Engineer: A glutamine on a target loop sits where all three CDRs of this nanobody meet. The target is a DUF4242 domain-containing protein from Actinomycetes.

Target sequence: MPRYLVERTFTDGLDIPMNADGVATCSAVVNANTKQDVTWVHSYVTTDKTSTFCIYDAPSPEAIRAAAEETQLPIDRITEVRVLDPYFYV

Starting nanobody: QVQLVESGGGVVQPGRSLRLSCAASGSVSGLFEMGWYRQAPGKQRELVASITIVYRLKNYADSVKGRFTISRDNSKNTMYLQMNSLKPEDTAVYYCYASRFDTSNPYSTEKIHYWGQGTQVTVSS

Analyst: That is target Q72, numbering each chain sequentially rather than by an antibody scheme. The site also spans the loop from F10 to P17, the helix from D21 to K35, and the stretch from E70 to P74. Every structure and outcome here is computed, with no measurement behind it.

Engineer: The first trial is I53R/T109V. Binder I53 grazes target D15 and D21, while T109 rests on target N31, A32 and E70 and hydrogen-bonds to E70. Is this bad news for binding?

Analyst: Neither good nor bad, by prediction, so the starting design remains the incumbent. R53 forms a salt bridge with target D21, while V109 keeps the packing but has no hydroxyl for E70. Gain and loss may cancel.

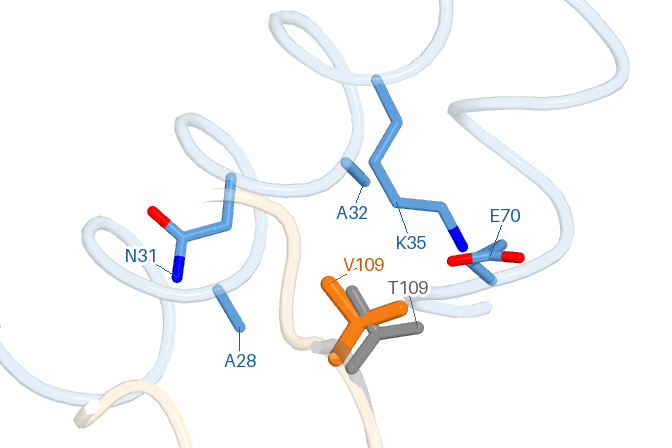
T109V beside target A28, N31, A32, K35 and E70, with the old side chain gray, the new one orange and target residues blue. The close-ups each come from a single predicted structure, whose polar contacts are dashed; the text goes by what most predictions agree on, which may be fewer bonds.

Engineer: In S29P/V54Q, S29 brushes target A20 and D21. V54 pairs backbone to backbone with target D15 and lies against I16, D21 and T25. How does this compare with the incumbent?

Analyst: It probably outperforms it, and both substitutions carry forward. P29 makes no steady contact. Q54 keeps the backbone pairing, reaches target P17, and hydrogen-bonds to T25 and the backbone of D21. An amide can satisfy polar groups that valine only covers, though proline may also contribute.

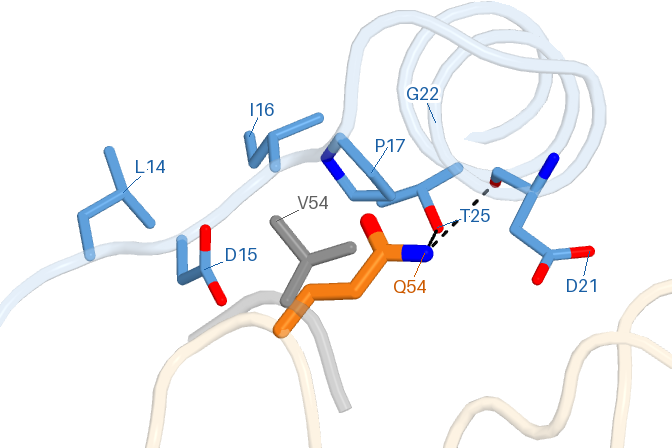
V54Q among target D15, I16, P17, D21 and T25.

Engineer: I only have budget for improvements. Does Q54R/F101I qualify? Q54 makes those hydrogen bonds, and F101 sits on target T25, A28 and T71.

Analyst: It doesn't; predicted binding falls sharply, with no reliable pose. Arginine may fit poorly in glutamine's place, or isoleucine may cover too little of the ring's patch.

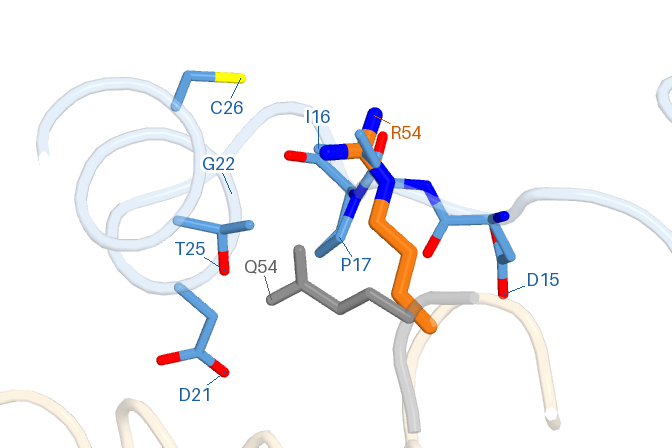
Q54R laid onto the incumbent's pose, near target D15, I16, D21 and T25.

Engineer: Is F32Y/R56N bad news? F32 leans on target Q72, and R56 lies along target D12 and D15, forming a salt bridge with D15.

Analyst: Yes, very bad: the prediction no longer settles on a complex. Asparagine lacks arginine's reach and charge beside that acidic loop, but tyrosine's added hydroxyl could also be responsible.

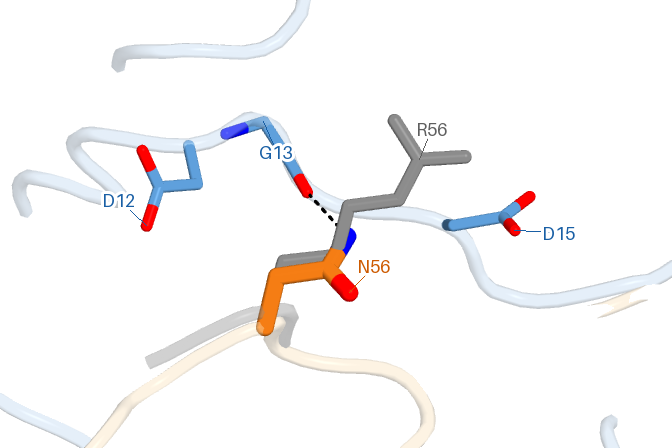
R56N beside target D12, G13 and D15.

Engineer: Evaluate T52Q/K111N against the incumbent. T52 just reaches target Q72, and K111 hydrogen-bonds to it.

Analyst: It probably underperforms by a wide margin, and its placement is uncertain. Asparagine may be too short to replace lysine's bond, or a second glutamine may crowd target Q72.

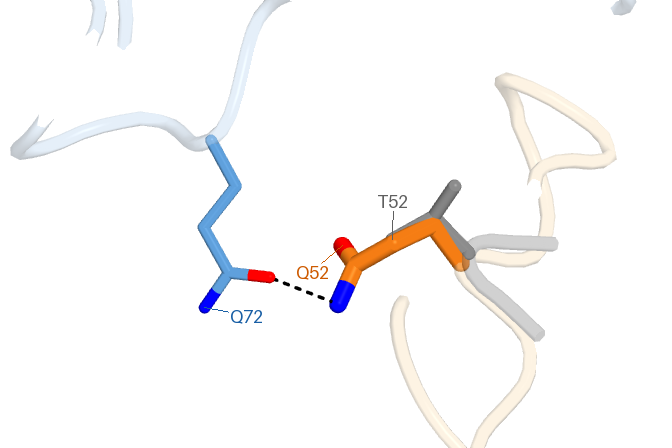
T52Q next to target Q72.

Engineer: Does R56Q/F101Y earn a place in the budget? R56 pairs with target D15, and F101 covers target T25, A28 and T71.

Analyst: No; computed binding drops steeply, leaving no trustworthy pose. Glutamine removes the charge and tyrosine brings a hydroxyl to a packing contact. Each position has now featured in two large losses, neither tested alone.

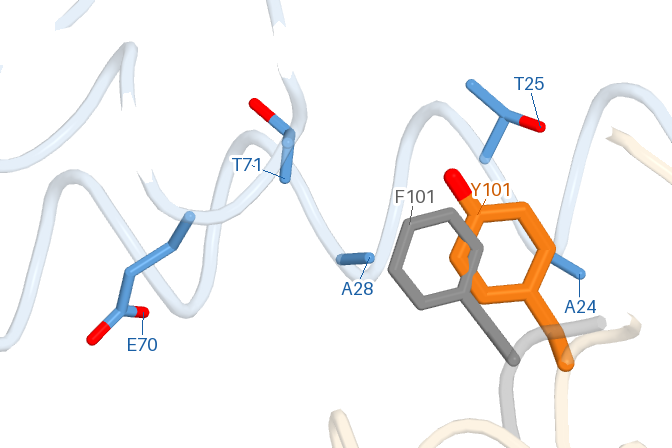
F101Y laid onto the incumbent's pose, near target A24, T25, A28 and T71.

Engineer: Would Q54V/S99E hurt? Q54 bonds to target D21 and T25, while S99 has no lasting contact.

Analyst: Yes, it is predicted to bind worse. V54 keeps the backbone pairing with target D15 but loses the side-chain hydrogen bonds, and E99 only grazes target Q72. That fits a role for the amide, although the added charge could matter too.

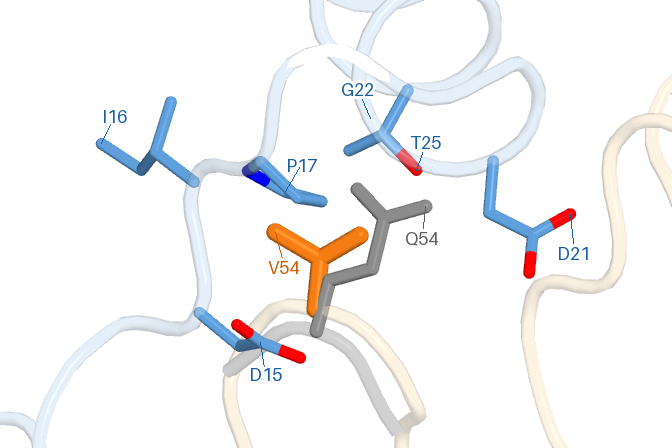
Q54V among target D15, I16, P17, D21 and T25.

Engineer: How does G30Y/Q54W compare? G30 bonds through its backbone to target D21, and Q54 sits between target I16, P17 and T25.

Analyst: It probably falls short of the incumbent. Y30 rests on target D21 and A24 without glycine's bond. W54 packs broadly and keeps the backbone pairing, but loses the bonds to target D21 and T25. Extra surface apparently doesn't replace these polar contacts.

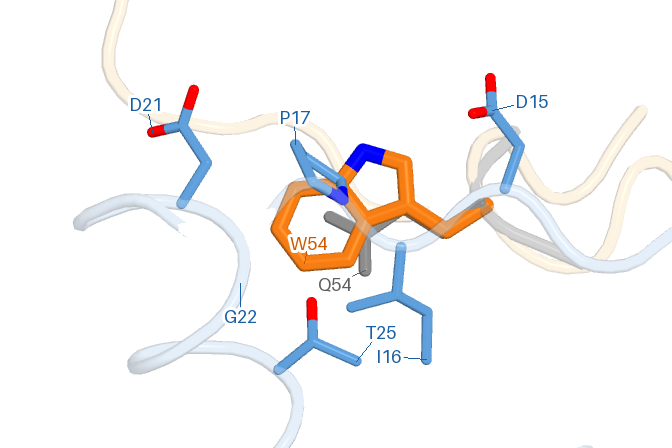
Q54W among target D15, I16, P17, D21 and T25.

Engineer: Is Y55L/K58Q worth funding? Y55 nestles against target F10, Q72 and L73 and hydrogen-bonds to the backbone of T71. K58 skims target D12.

Analyst: It isn't; predicted binding collapses and no dependable pose remains. Leucine has neither ring nor hydroxyl, making it the likelier cause given how little K58 touches.

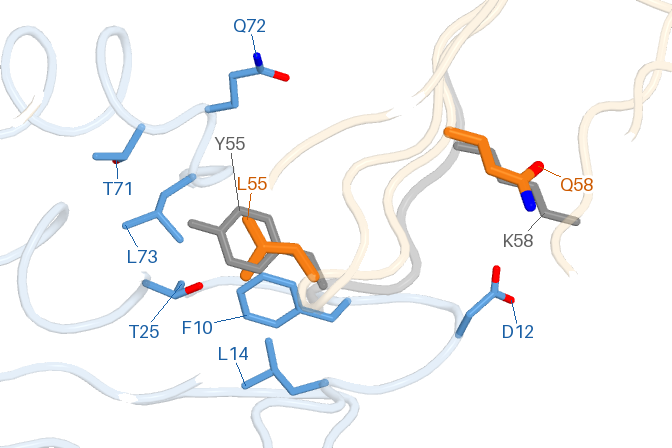
Y55L and K58Q near target F10, D12, T71, Q72 and L73.

Engineer: Is Q54V/T103I bad news? Q54 bonds to target D15, D21 and T25, and T103 rests on target A24.

Analyst: Yes, modelled binding weakens. V54 still packs, but here even its backbone pairing with target D15 goes, and I103 scarcely reaches target A24. The missing hydrogen bonds are again a plausible cause.

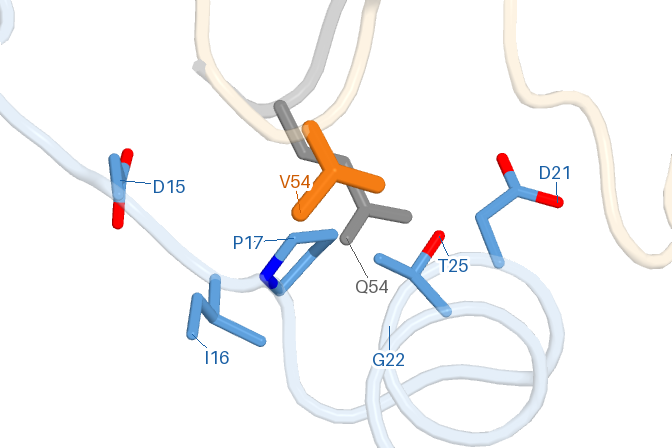
Q54V near target D15, I16, P17, D21 and T25.

Engineer: Weigh Y55H/T109S against the incumbent. Y55 contacts target F10, T71, Q72 and L73. T109 lies on target A28, N31 and A32 and hydrogen-bonds to K35 and E70.

Analyst: It probably does far worse, with no convincing complex. Serine keeps a hydroxyl, whereas histidine is shorter and more polar than tyrosine, so I suspect position 55 more.

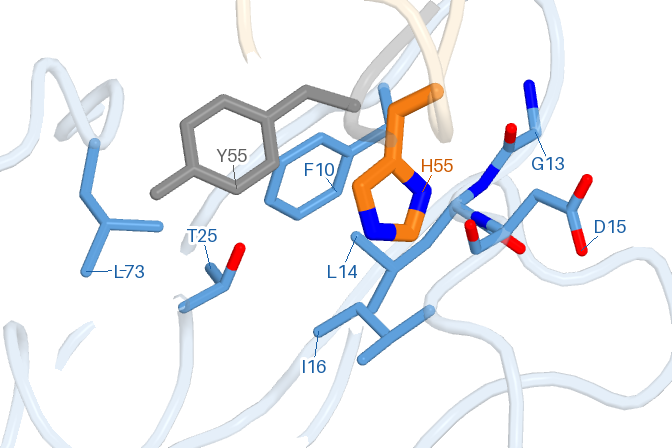
Y55H laid onto the incumbent's pose, near target F10, L14, T25 and L73.

Engineer: Does F32Q/Y107S qualify as an improvement? F32 presses on target Q72, and Y107 brushes target N31.

Analyst: It doesn't; expected binding goes down. Q32 hydrogen-bonds to target Q72 and the S107 backbone to target N31. However, binder Y55 loses its hold on target T71 and Q72, and F101 leaves T71. The new bonds may not repay that disturbance.

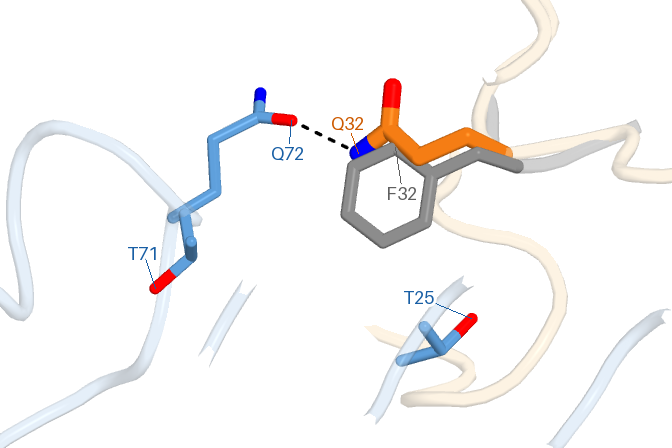
F32Q beside target T25, T71 and Q72.

Engineer: Does R56H/Y107G do harm? R56 has its salt bridge to target D15, and Y107 lightly touches target N31.

Analyst: Yes, predicted binding declines. H56 still lies along target D12 and D15 and bonds to the G13 backbone, but the salt bridge goes. G107 gains a backbone bond to target N31 while binder P106 and S108 lose theirs, perhaps because glycine loosens the loop.

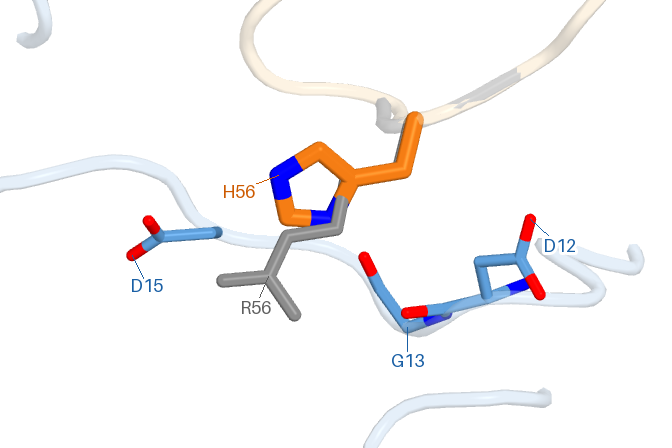
R56H beside target D12, G13 and D15.

Engineer: Assess G30D/P106E. Both old residues make backbone hydrogen bonds, G30 to target D21 and P106 to target N31.

Analyst: It probably matches the incumbent, which stays. D30 merely grazes target G22 and A24, E106 has no steady partner, and binder Q54 loses its bond to target D21. New packing by binder F32 and Y55 on target T25 may compensate, but the contacts don't clearly explain the tie.

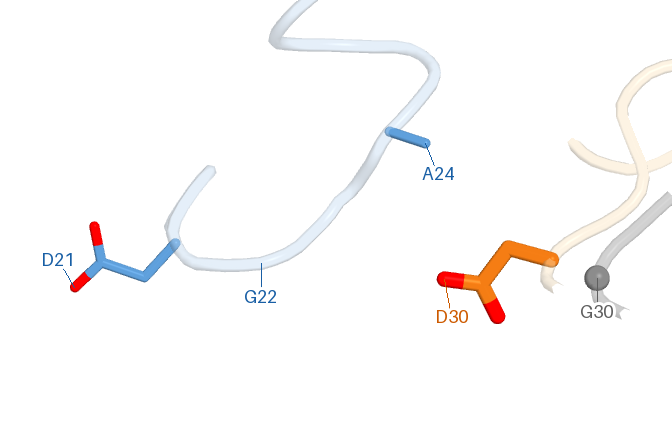
G30D near target D21, G22 and A24.

Engineer: Should the budget cover F32S/Q54K? F32 lies against target Q72, and Q54 bonds to target D21 and T25.

Analyst: No; predicted binding plunges and the pose is unresolved. Serine gives up the ring, and lysine cannot accept hydrogen bonds as an amide does. Both positive residues tried at 54 accompany large losses, despite the nearby aspartates.

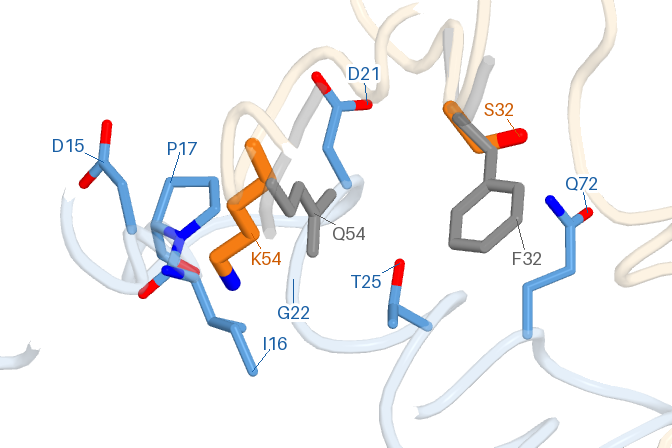
Q54K and F32S laid onto the incumbent's pose, near target D15, D21, T25 and Q72.

Engineer: Is T52I/T109S bad news? T52 is at the fringe of target Q72, while T109 rests on target A28, N31 and A32 and bonds to K35 and E70.

Analyst: No, the prediction is good news, and this becomes the incumbent. I52 packs against target Q72. S109 keeps both hydrogen bonds and trades packing on target N31 for E70, while binder E110 gains a salt bridge to K35, despite nearing the like-charged E70. Better packing and a resettled loop may both help. Serine's tolerance here also points toward Y55H in the earlier loss.

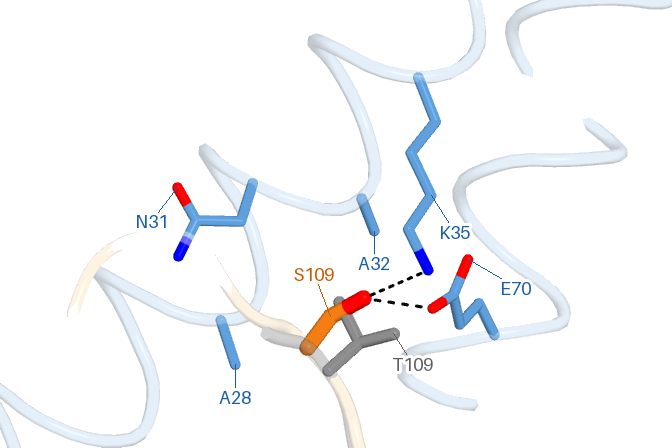
T109S beside target A28, N31, A32, K35 and E70.

Engineer: How does Q54V/S109T measure up? Q54 bonds to target D15, D21 and T25, and S109 to target K35 and E70.

Analyst: It probably underperforms the new incumbent. V54 packs without hydrogen bonds. T109 keeps its own, but binder E110 loses the salt bridge to target K35, suggesting that the smaller serine helps it form. Either loss could contribute.

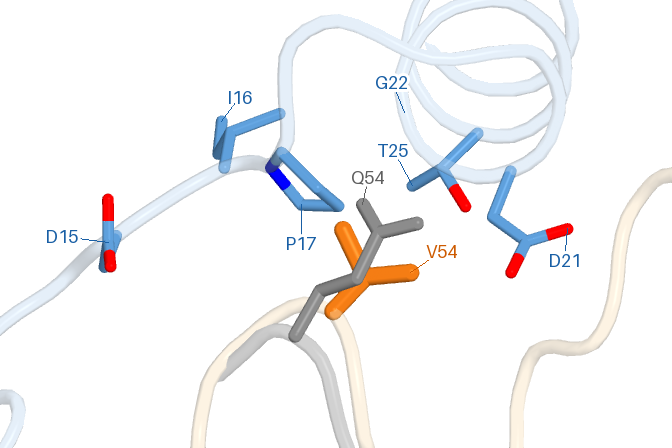
Q54V beside target D15, I16, P17, D21 and T25.

Engineer: Does Y55S/R56L make the budget? Y55 meets target F10, T71, Q72 and L73, and R56 now packs along target D12, G13 and D15.

Analyst: It doesn't; computed binding is far weaker, without a credible pose. Serine probably leaves the ring's space empty, and leucine offers the acidic loop nothing polar.

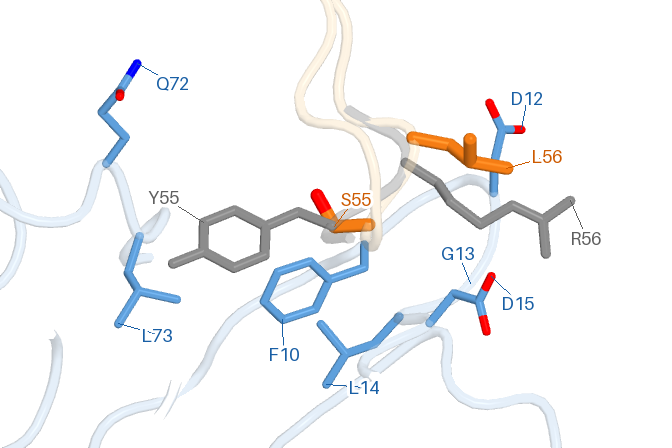
Y55S and R56L laid onto the incumbent's pose, near target F10, D12, D15, Q72 and L73.

Engineer: Is P29F/Q54H a setback? P29 grazes target D21, and Q54 bonds to target T25 and the backbones of D15 and D21.

Analyst: Yes, it is predicted to bind less well. F29 rests on target A20 and D21, but binder G30 loses its bond to D21. H54 bonds to target D15 and D21 yet misses T25, so polarity alone may not reproduce glutamine's fit.

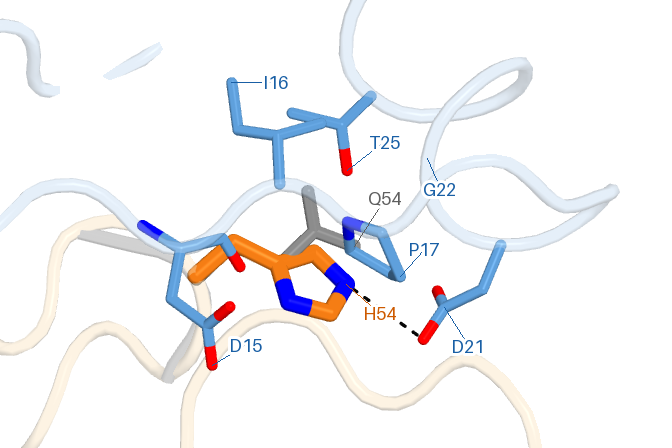
Q54H among target D15, I16, P17, D21 and T25.

Engineer: Which design is best overall?

Analyst: The one carrying S29P/T52I/V54Q/T109S. It is predicted to bind far better than the start, with a confidently modelled interface.

Its sequence: QVQLVESGGGVVQPGRSLRLSCAASGSVPGLFEMGWYRQAPGKQRELVASIIIQYRLKNYADSVKGRFTISRDNSKNTMYLQMNSLKPEDTAVYYCYASRFDTSNPYSSEKIHYWGQGTQVTVSS

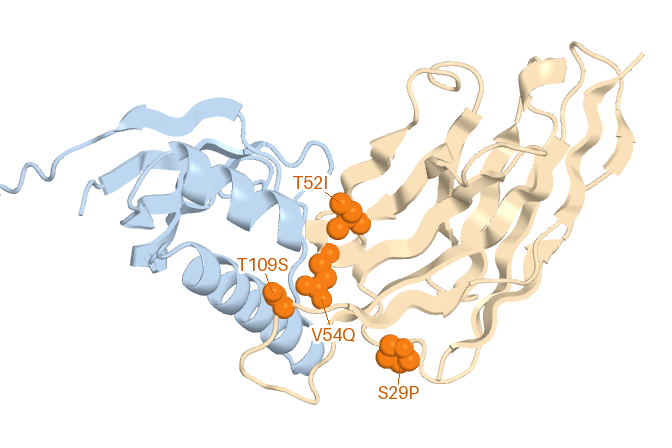
The final complex, with the target pale blue, the binder pale orange and side chains that differ from the start as orange spheres.

Engineer: What does this target want from a binder?

Analyst: With the caution that substitutions always come in pairs, the predictions favor a CDR2 core. That means glutamine at 54 to bond with target T25 and the D21 backbone, tyrosine at 55 against target F10 and L73 with a bond to T71, and arginine at 56 along the acidic loop. Binder L57 covers target F10 and P74.

Around target Q72, they favor isoleucine at 52, hydrogen bonds from binder E33 and K111, and keeping binder F32. On the helix, they favor phenylalanine at 101 over target T25 and A28, and a small hydroxyl at 109 between target K35 and E70, with binder E110 pairing with K35.

They argue against positive, aromatic or purely hydrophobic residues at 54, smaller residues at 55, and replacing binder R56 or F101. A new contact is a poor trade when it displaces the hydrogen bonds and packing around it.